# Fitting a minibinder to 3-oxoacyl-[acyl-carrier-protein] reductase

The surface this binder covers on 3-oxoacyl-[acyl-carrier-protein] reductase is an exposed β-strand flanked by largely hydrophobic helix faces. The 78-residue starting design pairs its first strand with that edge and lays a helix on either side. Structures and binding changes here are all computed, and none has been checked by experiment.

Target: MRAAGWGRIVNVISTSVREPIPGIGVSNTTRGAVASWAKTLAGELAPFGITVNNVLPGATRTPRIEQIVAARAQKSGRPLAEMQRAMEAEVPMQRFADPAEIAAAVAFLASPAASYITGVSLPVDGGRLRSL

Starting design: MDLDALAERVAERVRRGERLLILVDAPEEIVEAFRPPPESEDDVRVYSFEIDGERSVMVVGPRELIARLLERIREALR

Structure prediction before any mutation:
Amino acid sequence: MRAAGWGRIVNVISTSVREPIPGIGVSNTTRGAVASWAKTLAGELAPFGITVNNVLPGATRTPRIEQIVAARAQKSGRPLAEMQRAMEAEVPMQRFADPAEIAAAVAFLASPAASYITGVSLPVDGGRLRSL
Amino acid sequence: MDLDALAERVAERVRRGERLLILVDAPEEIVEAFRPPPESEDDVRVYSFEIDGERSVMVVGPRELIARLLERIREALR
């Protein structure tokens, strides 16, 4: 692969994470398993100029988030717009992301500028994750 | 079967110098934000595009199928 010795693998780790069981942290275990898989693959593919990274989107303006907002509004008896504002307020940036903002992070990781970045997870979540 | 044929097609394009981008578990809204020309495929989609003369192949699919596909691509590239 000398002349074509680069490629990019980007995992999008979003709503495919299993819902946590109270007191067990299943979501953290699942996230760790995907991160471990990506780390192993990154080491194996690095000699070929291929990087492997994860993008962890936060709440993103998609049909799925619209369904979640509507379901919570109905369950709580709150107006839809009020529920959306409350859910956006849980994000430090006070809004959901546009899909294009997630895609920009993916595009950066896929670009030649990211040639030395491999095996890592990048939150794109408006500051919601607090762990390092 | 279909993954063997797909892996061989991807490997051949990489051997010819195309840059490889694989998206795993990417929601459609994120894929659409890249604005590639569409090429309809099953659960694993292949996109071809050219930006400023730079040929690229983008493969989009779920993690289970991409993990299996990667094994076949690695064999085809040895």

## 1. R19L

Binder R19, in the loop before the pairing strand, rests against target W6. The R19L variant has far lower predicted affinity than the starting design. It cannot be placed reliably on the target, which one lost contact hardly explains.

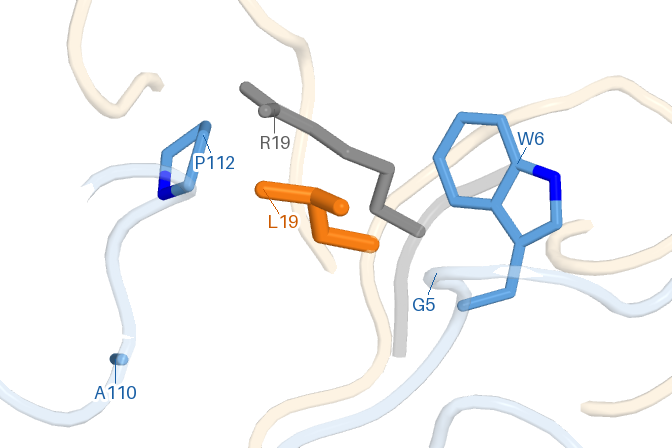
R19L near target W6, A110 and P112, with the old side chain gray, the new one orange and target residues blue. Throughout, dashed lines are the polar contacts of just the one model drawn; the text goes by what most predictions agree on, which may be fewer bonds.

## 2. V24I

Binder V24 makes backbone hydrogen bonds to target V10 and V12 and touches N11. With V24I, the binder is expected to bind more loosely. Its placement becomes uncertain; perhaps the paired strands leave little room for another carbon.

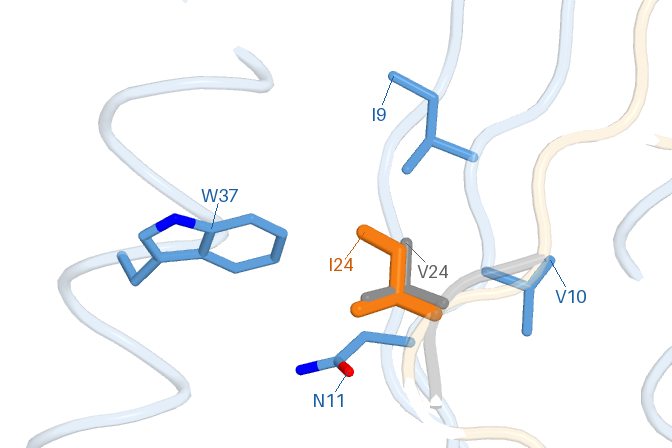
V24I beside target I9, V10, N11 and W37.

## 3. L21E, E29D, L70K

Binder L21 touches target R8 and A110, E29 meets T62, P63 and P99, and L70 contacts I9. After L21E, E29D and L70K, the modelled hold is far weaker. No dependable arrangement emerges. Charging two hydrophobic contact positions is a plausible cause, though the changes cannot be separated.

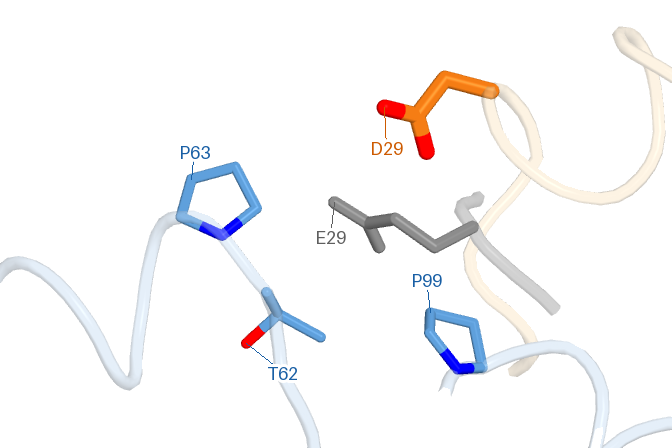
E29D, laid onto the earlier design's pose, near target T62, P63 and P99.

## 4. R19M, L20N, D25E

Binder R19 lies on target W6, L20 pairs with the R8 backbone, and D25 grazes V12. Together, R19M, L20N and D25E sharply lower predicted affinity. Again the complex is poorly defined. Asparagine favors strands less than leucine, which may contribute.

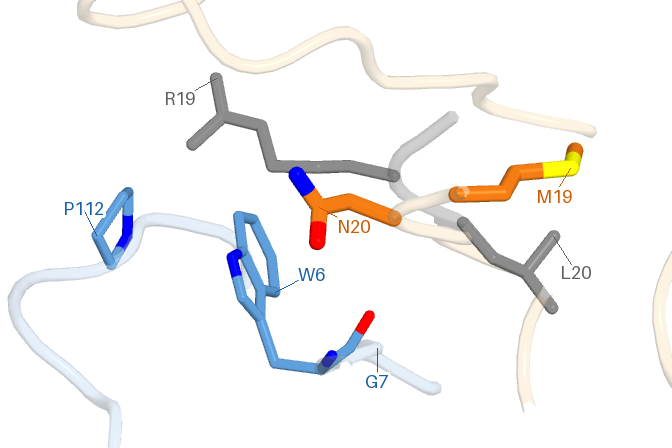
L20N and R19M near target W6, G7 and P112.

## 5. R19Y, P37R, L70I

Binder R19 contacts target W6 and L70 contacts I9, while P37 has no lasting partner. Introducing R19Y, P37R and L70I is predicted to raise binding greatly, and this becomes the current lead.

Y19 keeps the W6 contact, R37 stays off the target, and I70 reaches L41 as well as I9. Better hydrophobic packing could be responsible, but no single change can take the credit.

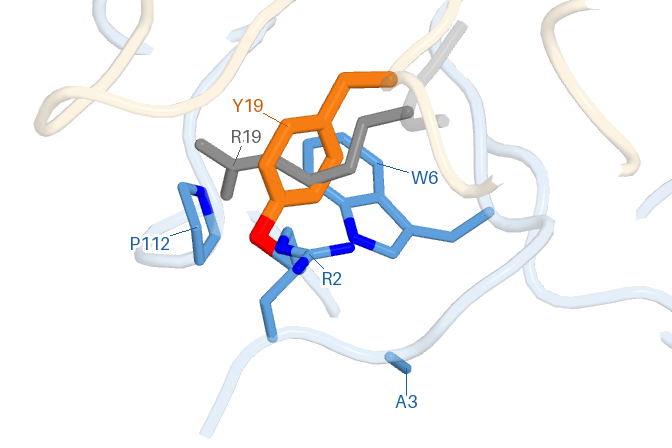
R19Y among target R2, A3, W6 and P112.

## 6. L20F

Binder L20 hydrogen-bonds to target R8 through its backbone. The L20F variant has higher computed affinity and takes over as the current lead.

The ring keeps that pairing and adds contacts with target G7 and I50, probably using the space that glycine leaves open. Elsewhere, binder I30 gains V106 and L77 gains F48, while A26 loses V12, E29 loses P63 and F34 loses A103.

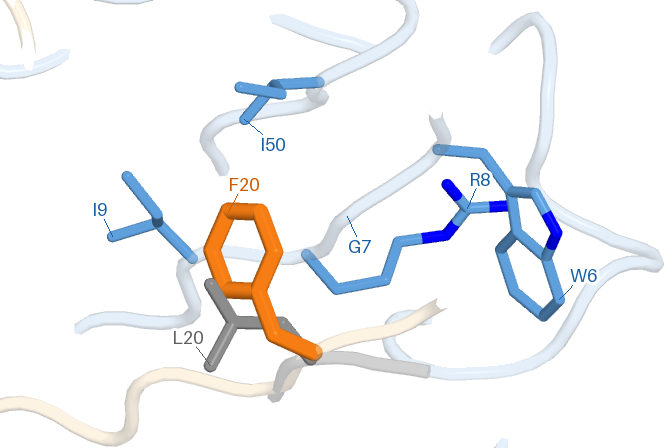
L20F beside target G7, R8 and I50.

## 7. E29Y

Binder E29, on the second helix, touches target T62 and P99. With E29Y, predicted binding is tighter, so the change is carried forward.

Tyrosine keeps both partners and adds I102, although binder I30 gives up I102 and A103. An aromatic ring likely suits this proline and isoleucine patch better than a carboxylate does.

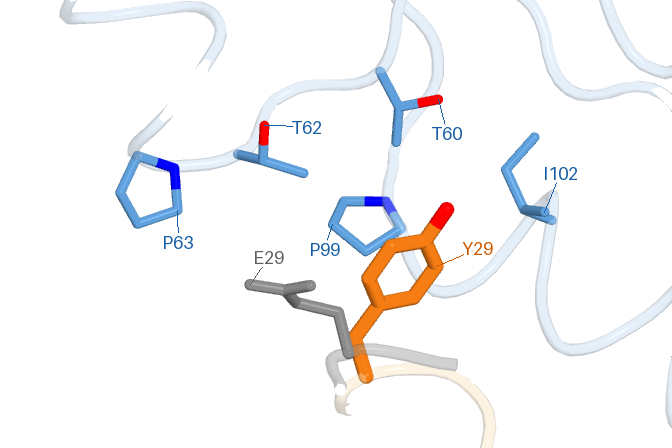
E29Y against target T62, P99 and I102.

## 8. Y19R

In the current lead, binder Y19 now lies against target R8 and hydrogen-bonds to the A110 backbone. After Y19R, the binder is expected to hold on more loosely.

Arginine returns to W6 without either interaction, and binder L77 loses F48. A positive charge may be unwelcome near target R8. The reversal suggests that replacing R19 contributed in round 5.

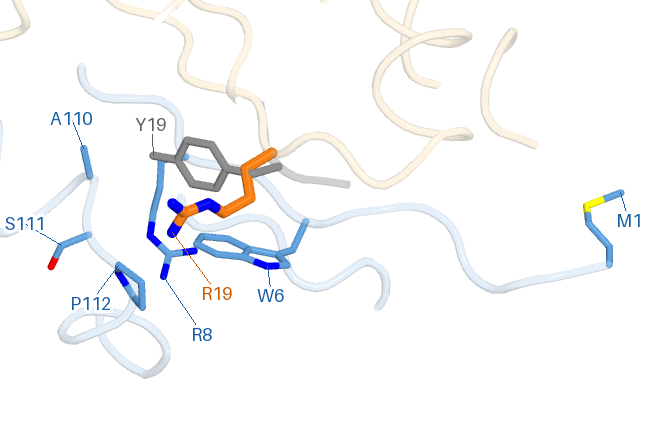
Y19R near target W6, R8 and A110.

## 9. R74K

Binder R74, on the third helix, forms a salt bridge with target E44 and leans on L45. R74K leaves computed affinity about the same, and the current lead keeps arginine.

Lysine preserves both interactions, though binder F20 loses a contact with W6. Either long, positive side chain seems to serve.

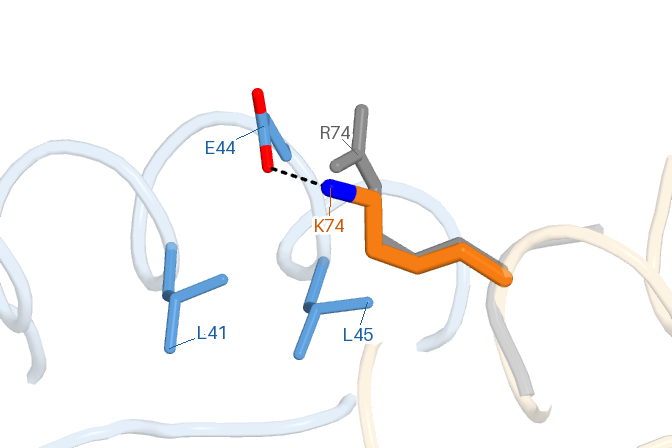
R74K beside target L41, E44 and L45.

## 10. L23A, F34N, I70V

Binder L23 brushes target V10 and V106, F34 covers V106, A107 and A110, and I70 contacts I9, W37 and L41. Introducing L23A, F34N and I70V is predicted to lower binding greatly.

A23 only skims V10, N34 has no stable partner, and V70 misses W37. Binder F20 also loses a backbone bond to W6. Removing hydrophobic bulk from both flanks at once probably explains the drop.

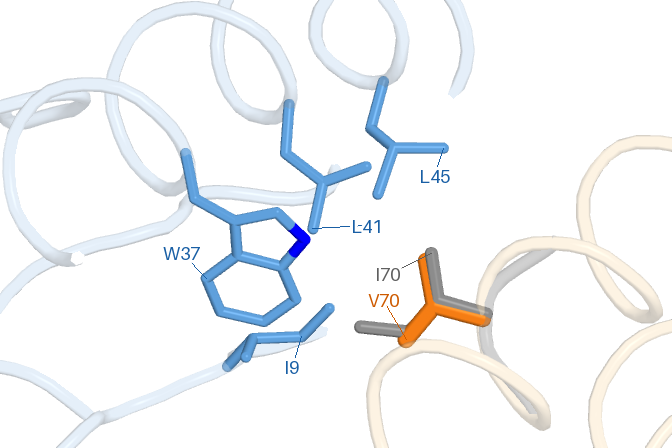
I70V near target I9, W37, L41 and L45.

## 11. L21K, I22G, R74F

Binder L21 touches target R8 and A110, I22 pairs with R8 and V10 while covering I9, and R74 engages E44 and L45. The variant with L21K, I22G and R74F has far lower modelled affinity.

The binder shifts. K21 hydrogen-bonds to the A110 backbone, G22 stays paired but loses I9, and F74 touches L45 and I50 without the salt bridge. Binder F20 leaves G7 and I50, and I70 leaves W37. Strand pairing alone is apparently not enough.

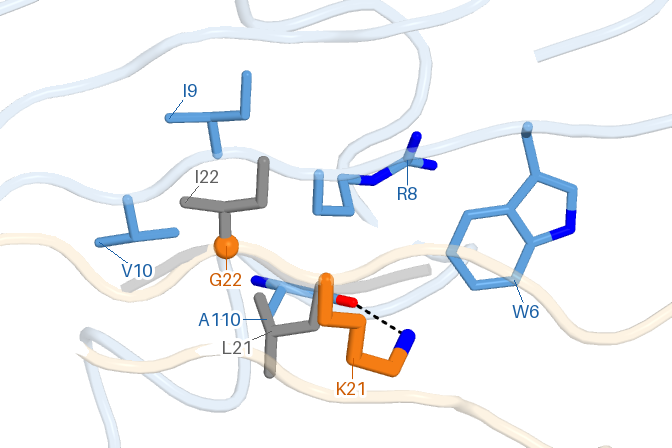
L21K and I22G along target R8, I9, V10 and A110.

## 12. F20I, L21Y, L23P

Binder F20 pairs with target W6 and R8 and contacts W6, G7 and I50; L21 meets R8 and A110; L23 lightly touches V10 and V106. With F20I, L21Y and L23P, predicted binding is much looser.

I20 keeps only the backbone bonds, Y21 adds V10, and P23 just grazes V10. Binder R63 loses W37. Proline, which lacks an amide hydrogen and distorts strands, is a reasonable suspect.

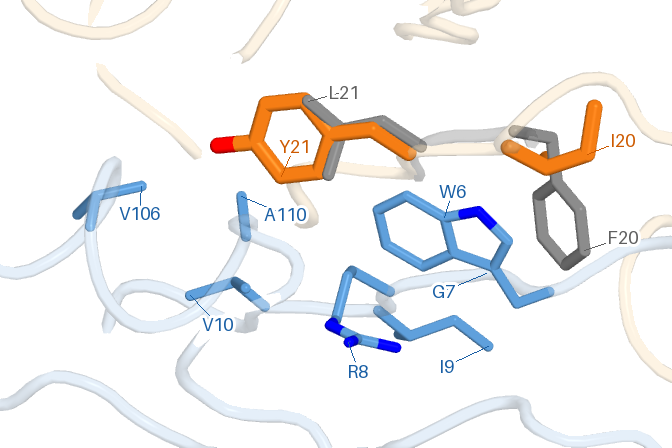
F20I and L21Y near target W6, G7, R8, V10 and A110.

## 13. E18T, F20I, L21V

Binder E18 skims target W6, while F20 and L21 make the contacts just described. After E18T, F20I and L21V, the computed hold is about as tight as the current lead's, and the changes are not kept.

T18 remains peripheral, I20 again has only backbone bonds, and V21 retains A110 alone. Binder L23 settles onto V10, while L77 loses F48. Strand-favoring, β-branched residues may offset the lost packing. F20I alone is therefore unlikely to explain round 12.

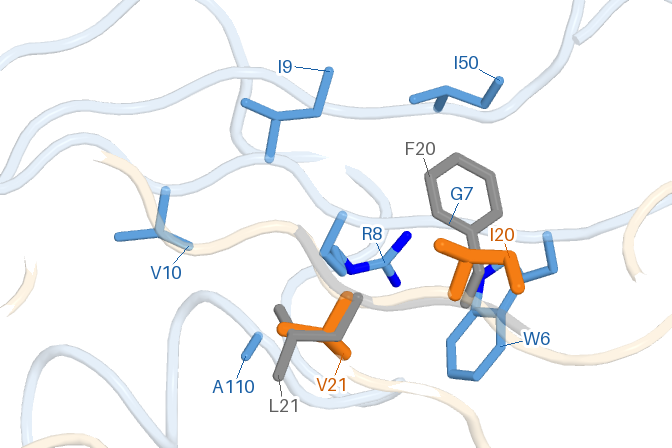
F20I and L21V near target G7, R8, I50 and A110.

## 14. P27N

Binder P27, in the loop after the pairing strand, rests on target V12. P27N leaves predicted affinity essentially unchanged and is set aside. Asparagine makes only a glancing contact with V12, suggesting that this packing matters little.

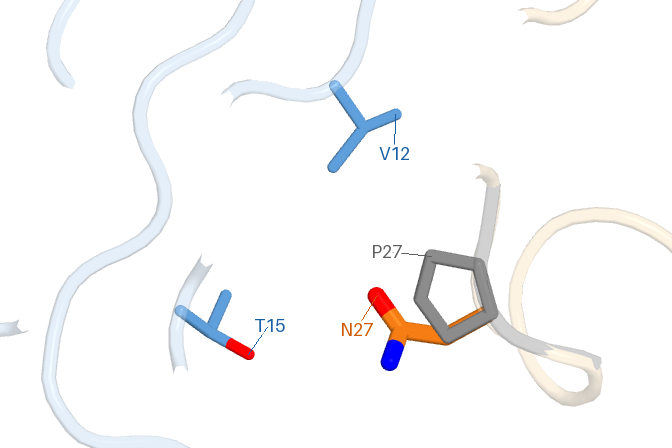
P27N near target V12 and T15.

## 15. I30L

Binder I30 contacts target V12 and V106. Introducing I30L is expected to leave binding much as it is, so isoleucine stays. Leucine also reaches I102 and A103, but exchanging similar hydrophobic residues may bury little extra surface.

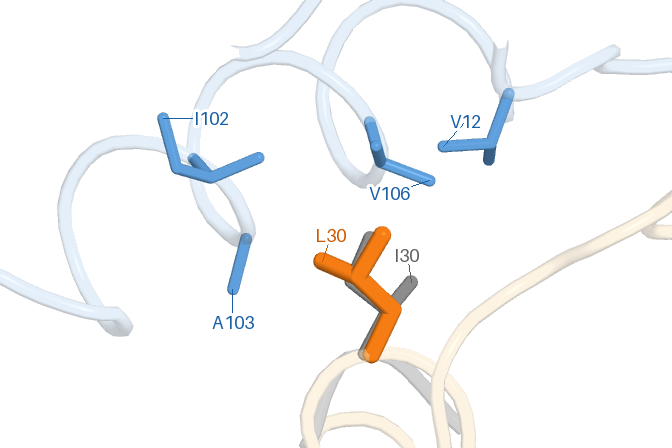
I30L among target V12, I102, A103 and V106.

## 16. Y19G

Binder Y19 lies against target R8 and bonds to the A110 backbone. The Y19G variant has predicted affinity similar to the current lead's and is not adopted.

Glycine scarcely reaches W6, and binder F20 loses both its packing and its backbone bond there. Tyrosine's contacts thus look dispensable, and its advantage may lie in removing arginine. Why leucine fared so poorly in round 1, on a different background, remains unexplained.

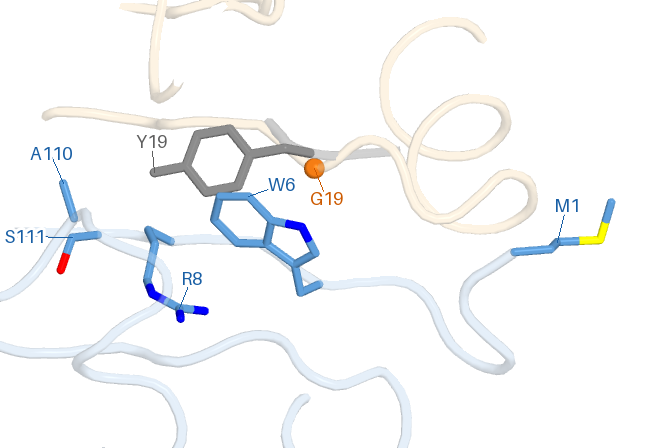
Y19G near target W6, R8 and A110.

## What this target wants

The best design comes from round 7 and carries R19Y, L20F, E29Y, P37R and L70I. It is predicted to bind far better than the start, with a confidently modelled interface.

Final design: MDLDALAERVAERVRRGEYFLILVDAPEYIVEAFRPRPESEDDVRVYSFEIDGERSVMVVGPRELIARLIERIREALR

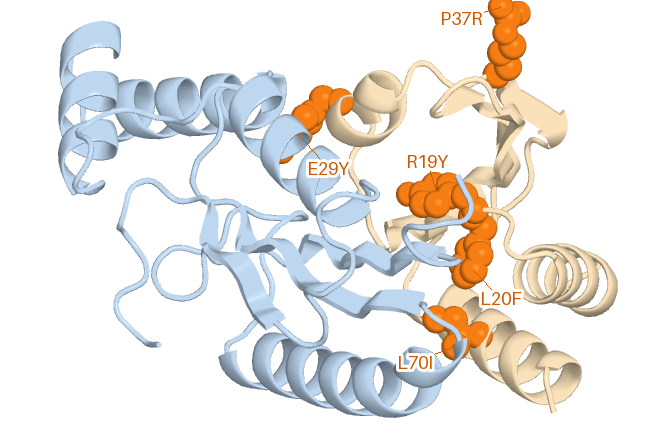
The final complex, with the target pale blue, the binder pale orange and side chains that differ from the start as orange spheres.

The predictions favor an intact strand at binder positions 20 to 24, paired with target W6 through V12 and bearing hydrophobic side chains. Phenylalanine beats leucine at 20, and valine beats isoleucine at 24. At 19, tyrosine or glycine serves, whereas arginine and leucine fare worse.

On one flank, they favor tyrosine at binder 29 against target P99 and I102, and isoleucine or leucine at 30, with F34 covering V106 to A110. On the other, they favor binder I70 against target I9, W37 and L41, and arginine or lysine at 74 facing E44.

Avoid glycine or proline within the pairing strand, charges at 21 or 70, and smaller side chains at 34 or 70, remembering that these were tried only in combinations.